# Nanobody variants against a GK1464-like domain

The target was a GK1464-like domain-containing protein from Bacillaceae.

Target sequence: MNNLSREQLINEIQDSFVTLMDQYDIDEIGIFEEEGQENQYYLGYTVRKDGKAYMIHHPYQKNRQGELTPLSDEWTVETDEPDLEDKRGYDNLDEVFNELL

Starting nanobody, numbered sequentially along the chain: QVQLVESGGGLVQAGGSLRLSCAASGFTLELRVVAWFRRAPGKEREFVAAIKRKGGKTNYTDSVKGRFTISRDHAKNTVSLQMNSLRPEDTAVYYCATPEHSTREVYWGQGTRVTVSA

Structure prediction before any mutation:
Amino acid sequence: MNNLSREQLINEIQDSFVTLMDQYDIDEIGIFEEEGQENQYYLGYTVRKDGKAYMIHHPYQKNRQGELTPLSDEWTVETDEPDLEDKRGYDNLDEVFNELL
Amino acid sequence: QVQLVESGGGLVQAGGSLRLSCAASGFTLELRVVAWFRRAPGKEREFVAAIKRKGGKTNYTDSVKGRFTISRDHAKNTVSLQMNSLRPEDTAVYYCATPEHSTREVYWGQGTRVTVSA
Repeated sequence: MNNLSREQLINEIQDSFVTLMDQYDIDEIGIFEEEGQENQYYLGYTVRKDGKAYMIHHPYQKNRQGELTPLSDEWTVETDEPDLEDKRGYDNLDEVFNELL
Repeated sequence: QVQLVESGGGLVQAGGSLRLSCAASGFTLELRVVAWFRRAPGKEREFVAAIKRKGGKTNYTDSVKGRFTISRDHAKNTVSLQMNSLRPEDTAVYYCATPEHSTREVYWGQGTRVTVSA
């Protein structure tokens, strides 16, 4: 995978918003972005569905120039809901949404 | 020939109102999700409001609830965003978007600028 700019990745995420909202009947959708330790970086989606909120993200390594390289093809789902556990190991975004919905 | 066009943006003082319109040509909006997003200078697009295709259920980001109302006009093939009690932080370019029927592509409008002065 080539190094990618944050801006390119954000644009790709935003370009999928309304299609995902329609296909999976999502109530609200936005960008998830978080810096981690050791130059790790997480990008993806915030999603609200039926009163529940989820953070769905993919891990990257950030170089000194701020460019991002995927660390894995796996998606992680985090939630603040007290009855739900965070999950990882999804191979693609459709797998995530099909399980959550 | 297929396009979405936003209109209704402009300059308004805080506390004022504007009504944005999203008009489709070459296709109908009736059975589609339509959402408004906005981009303030130096920020990413953020979700503002959506109206769903089934039942017309509406959803809003927390910062605009009670101030903004999204609605459809089937006769005009438009979706509107009524924006009341505007604040300077609502200043942004506003875009409407809807999914392309047979692909995962998205139709975006070109945007309409809203400026709210203190």

All structures and effects on binding were computed with a model rather than measured.

## A35T and T98M

The first mutant paired A35T in the nanobody's CDR1 with T98M in CDR3. Both original residues only grazed target V18. This variant probably bound less strongly than the starting design, our initial reference. The model could not place it reliably, so neither substitution could be singled out.

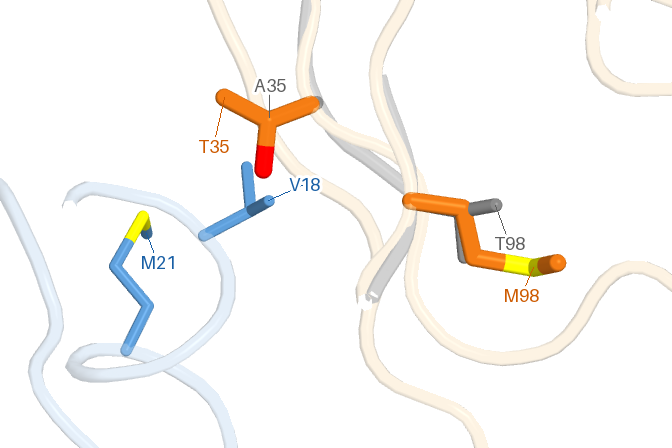
A35T and T98M laid onto the reference pose near target V18 and M21, with old side chains gray, new ones orange and target residues blue. These views use one predicted model apiece and draw its polar contacts as dashes; only those that persist from model to model count as bonds in the text.

## R53Y, K57H and P99W

Next came R53Y and K57H in CDR2, with P99W in CDR3. R53 and K57 had formed salt bridges to target D22 and D27, respectively, while P99 lay against target V18 and D22. The combination was predicted to leave the nanobody less able to bind. No dependable pose emerged; lost charge pairing and tryptophan's bulk were both plausible causes.

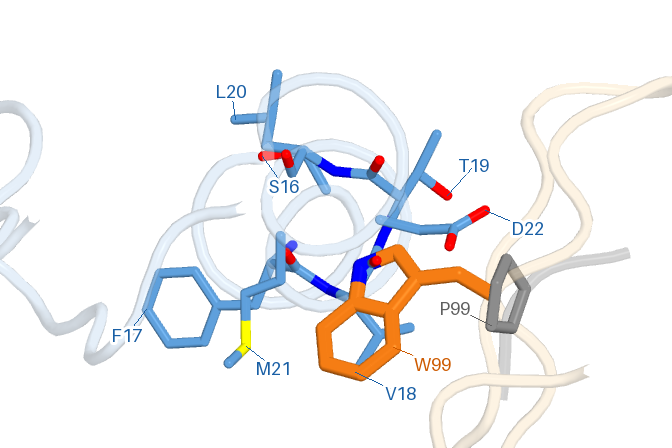
P99W laid onto the reference pose beside target V18, T19 and D22.

## P99V

P99V alone replaced that same proline beside target V18 and D22. Against the reference, its predicted binding was judged better, and it became the new reference. Valine kept both contacts and added target T19, while binder H101 gained a hydrogen bond to target D22, although framework hydrogen bonds to target Q14 and D15 disappeared. Removing proline's ring may have let CDR3 settle against the target helix.

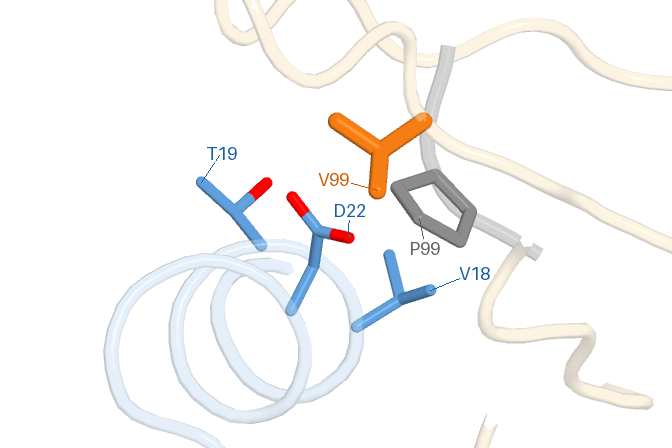
P99V with target V18, T19 and D22.

## A50Y

In CDR2, A50Y put an aromatic ring where alanine had rested against target M21. The model flagged this mutant as probably looser than the reference. Its placement was uncertain, but the space beside the methionine may have suited only a small side chain.

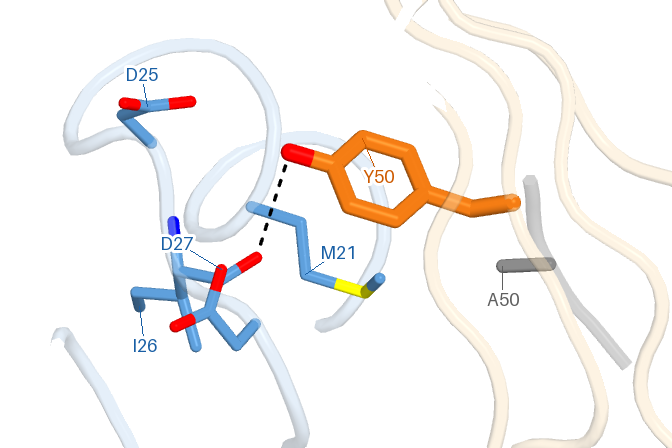
A50Y near target M21, D25, I26 and D27.

## A35R, T98R and R104L

A35R and T98R changed two neighbors of target V18, and R104L replaced a CDR3 arginine hydrogen-bonded to target Q23. For this mutant, predicted binding was far lower. There was no trustworthy pose to inspect, though placing two long, charged side chains by a hydrophobic valine could have been costly, as could losing the hydrogen bond.

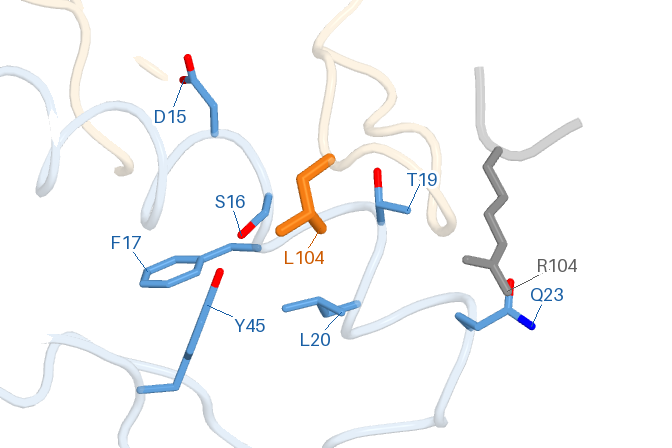
R104L laid onto the reference pose near target T19, L20 and Q23.

## A35N

A35N changed only the CDR1 alanine touching target V18. As far as modelled binding went, it was strongly detrimental. The pose was unresolved, but one likely difficulty was burying a polar amide against valine, whose side chain offers no hydrogen-bond partner.

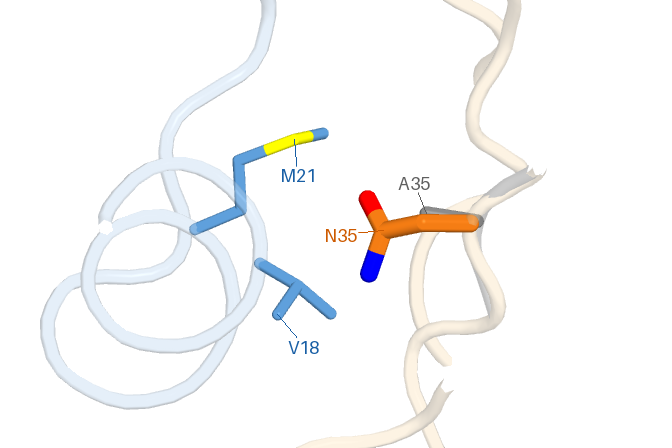
A35N laid onto the reference pose beside target V18 and M21.

## K52D and V99T

Here K52D in CDR2 accompanied V99T. The lysine had made salt bridges to target D25 and D27, and the valine had contacted target V18, T19 and D22. This variant was expected to bind much less strongly than the reference. It could not be positioned with confidence. The acidic target loop may have repelled the aspartate, and threonine's hydroxyl may have suited target V18 poorly.

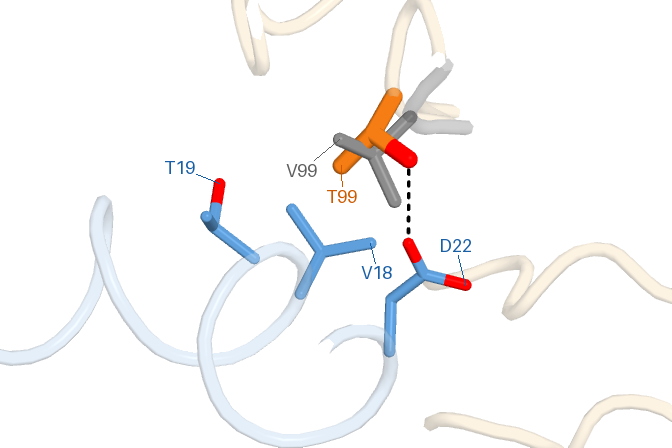
V99T with target V18, T19 and D22.

## K52M, R53N and V106P

K52M and R53N removed the charges paired with target D25, D27 and D22, while V106P replaced a CDR3 contact with target V18. Together they were predicted to leave the nanobody far less able to bind. Without a reliable structure, the cost of neutralizing CDR2 could not be separated from that of constraining CDR3 with proline.

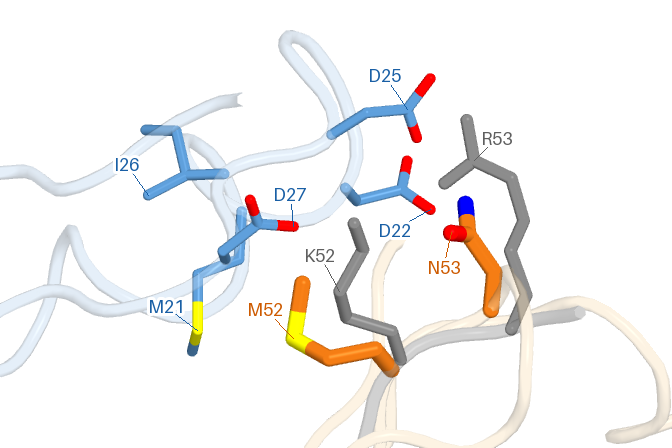
K52M and R53N near target D22, D25 and D27.

## A35W

Back in CDR1, A35W exchanged the alanine against target V18 for tryptophan. Compared with the reference, its computed binding was judged worse. The ring reached target V18, M21 and D22, but the nanobody shifted, and binder V33 lost target D22 while binder K52 lost its hydrogen bond to the target D25 backbone. Making room for the ring apparently disturbed its neighbors.

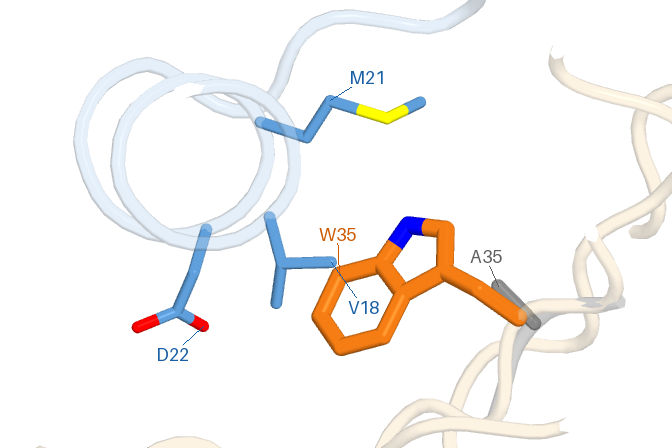
A35W with target V18, M21 and D22, the reference binder laid onto the new pose.

## K52S, N59F and V99A

This mutant combined K52S, N59F and V99A. K52 had paired with target D25 and D27, N59 in CDR2 had hydrogen-bonded to the target I29 backbone, and V99 had met target V18, T19 and D22. The prediction marked it as probably indistinguishable from the reference, which stayed in place.

Serine gave up the salt bridges, phenylalanine lay along target E28, I29 and G30 without the hydrogen bond, and alanine kept target V18 and D22. The lysine thus seemed dispensable, although gains and losses could have cancelled.

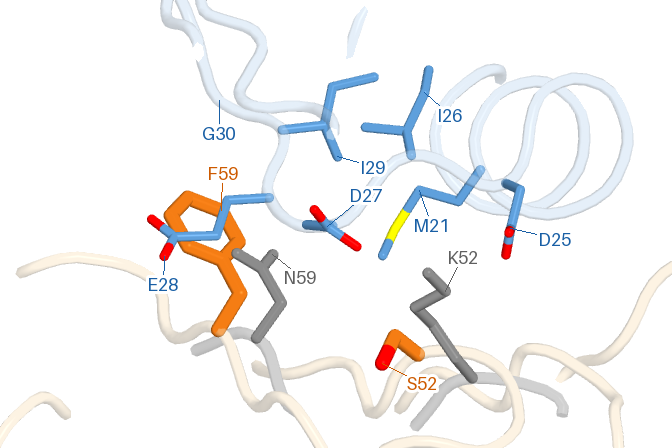
K52S and N59F with target M21 and the stretch from D25 to G30.

## V33S, R104N and V106I

V33S altered a CDR1 valine nestled against target V18, M21 and D22; R104N and V106I altered contacts with target Q23 and V18, respectively. For this trio, modelled binding was lower. Serine hydrogen-bonded to target D22 but lost the hydrophobic contacts, asparagine still bonded to target Q23, and isoleucine only brushed the helix. Poorer coverage of target V18 and M21 may have outweighed the new polar bonds.

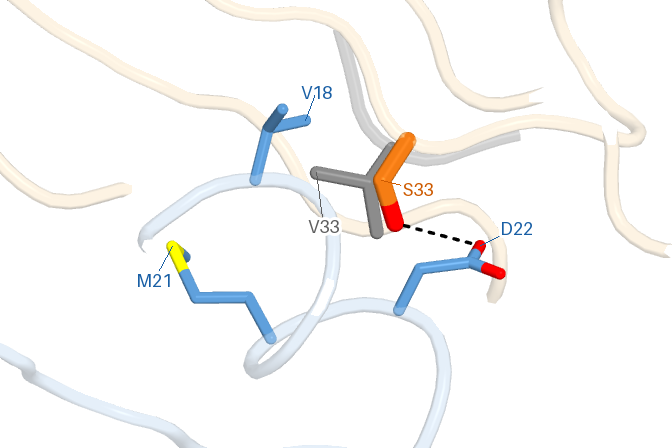
V33S with target V18, M21 and D22.

## K57H, T98Q and V106Y

Then came K57H, T98Q and V106Y. K57 had leaned on target D27, and V106 on target V18, which T98 scarcely reached. In terms of predicted binding, the set was detrimental. Histidine and tyrosine preserved the old contacts, tyrosine added a hydrogen bond to the target D15 backbone, and glutamine found no consistent partner. These contacts did not explain the decline.

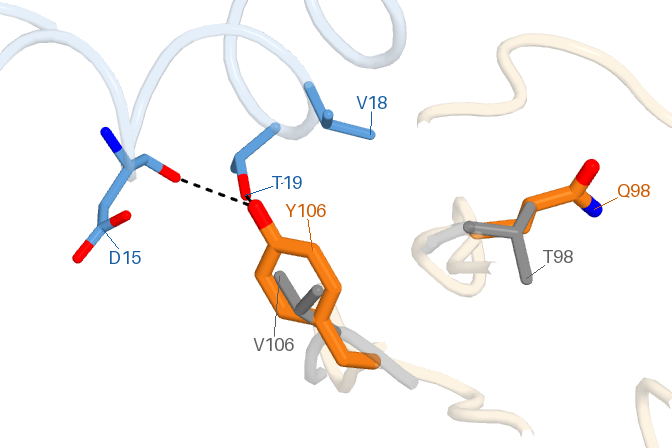
V106Y and T98Q near target D15, V18 and T19.

## V33L and V99A

V33L enlarged the side chain facing target V18, M21 and D22, while V99A trimmed the one facing target V18, T19 and D22. This variant probably bound more strongly, according to the model, and became the reference.

Leucine touched target M21 and D22, and alanine retained target V18. Elsewhere, binder H101 reached target Q23, the binder R104 backbone bonded to target T19, and binder W108 met target V18. Redistributing bulk may have seated the helix better, but neither substitution was tested alone.

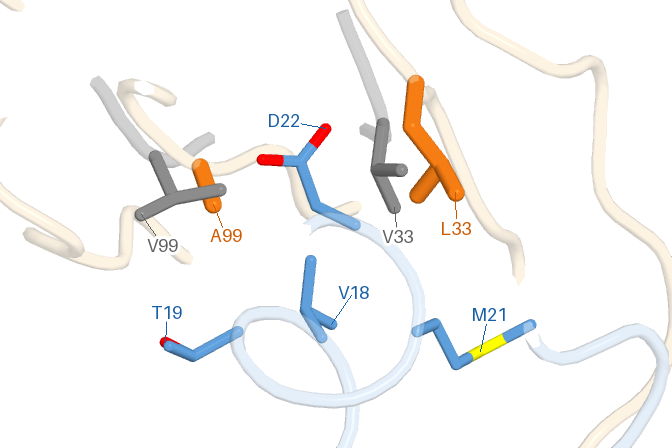
V33L and V99A with target V18, T19, M21 and D22.

## L33V, K52S and V106S

On that background, L33V restored valine where leucine had met target M21 and D22. K52S removed the partner of target D25 and D27, and V106S replaced a contact with target V18. The mutant was predicted to be better able to bind, and all three substitutions were carried forward.

Valine regained target V18, while both serines only skimmed the surface. The nanobody moved: framework F37 left target F17 and V18 for Q14, and framework R45 gained a salt bridge to target D15 as framework E44 lost one to target R6. The smaller side chains may have helped indirectly by permitting this arrangement.

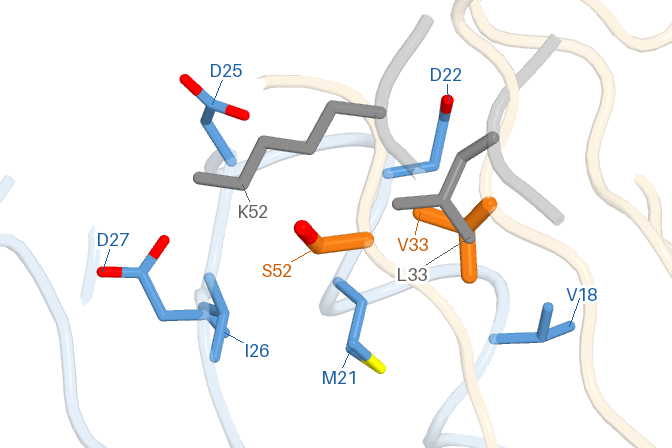
L33V and K52S near target V18, M21, D22, D25 and D27.

## S52G, N59F and S106V

S52G and S106V replaced those lightly engaged serines, and N59F replaced the asparagine bonded to the target I29 backbone. Set against the reference, its computed binding was judged far worse. Glycine made no lasting contact, phenylalanine touched target E28 and I29 without the hydrogen bond, and valine returned to target V18.

Despite gains elsewhere, binder A99 lost target T19 and D22, and binder R104 lost its bond to target Y24. A less well seated CDR3 may have contributed. N59F had appeared in a neutral mutant, so it could not simply take the blame.

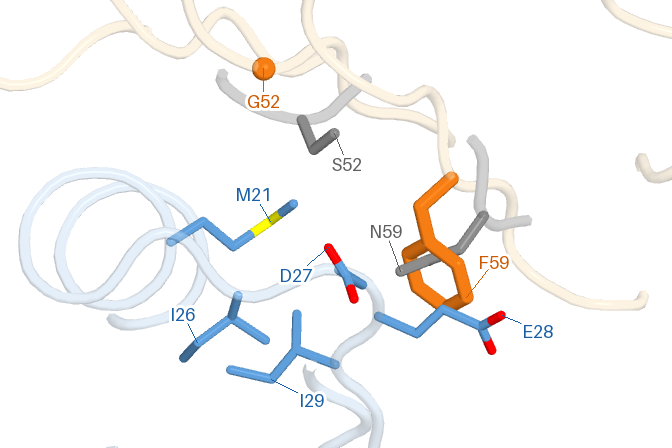
N59F and S52G near target M21, D27, E28 and I29.

## A50Y, R53L and T98V

A50Y changed the alanine against target M21, R53L removed a salt bridge to target D22, and T98V changed a marginal neighbor of target V18. The model flagged the mutant as probably much looser than the reference.

Tyrosine reached target M21 and D27, leucine had no stable partner, and valine remained peripheral. The pose shifted, taking binder V33 off target V18 and M21. Crowding at position 50 would fit the earlier A50Y result, with the lost salt bridge perhaps adding to the cost.

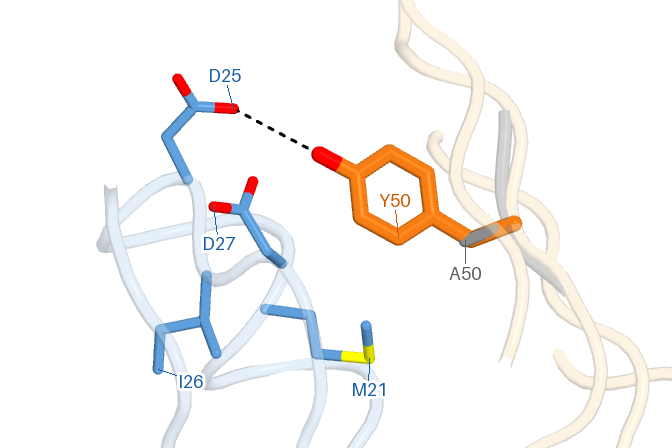
A50Y near target M21 and D27, the reference binder laid onto the new pose.

## K52S, P99A and V106S together

The best-ranked design differed from the start by K52S, P99A and V106S. Its predicted binding was far better than the starting nanobody's, with moderate confidence in the interface.

Final sequence: QVQLVESGGGLVQAGGSLRLSCAASGFTLELRVVAWFRRAPGKEREFVAAISRKGGKTNYTDSVKGRFTISRDHAKNTVSLQMNSLRPEDTAVYYCATAEHSTRESYWGQGTRVTVSA

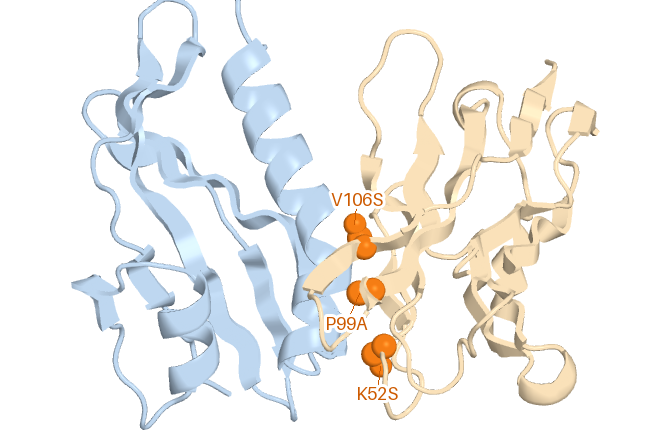
The final complex, with the target pale blue, the binder pale orange and the K52S, P99A and V106S side chains as orange spheres.

So what did this target want? The predictions favored compact hydrophobic side chains over its helix at V18 and M21: valine or leucine at binder position 33, alanine at 35 and 50, and alanine or valine in place of proline at 99.

Around that patch, the favored design supplied charged and polar partners. Binder R45, R53, K54 and R104 paired with target D15, D22, D25 and D94, respectively. Binder H101 hydrogen-bonded to target D22 and Q23, and binder N59 to the target I29 backbone, while framework F37 and F47 covered target Q14. None of these binder residues was varied alone, so their individual importance remained an inference.

The predictions also favored serines at binder positions 52 and 106 in combination, even at the price of direct contacts. They argued most directly against bulky or polar residues at 35 and tyrosine at 50, and more tentatively against an acid at 52, a polar residue at 33 or 99, or giving up the arginine at 53.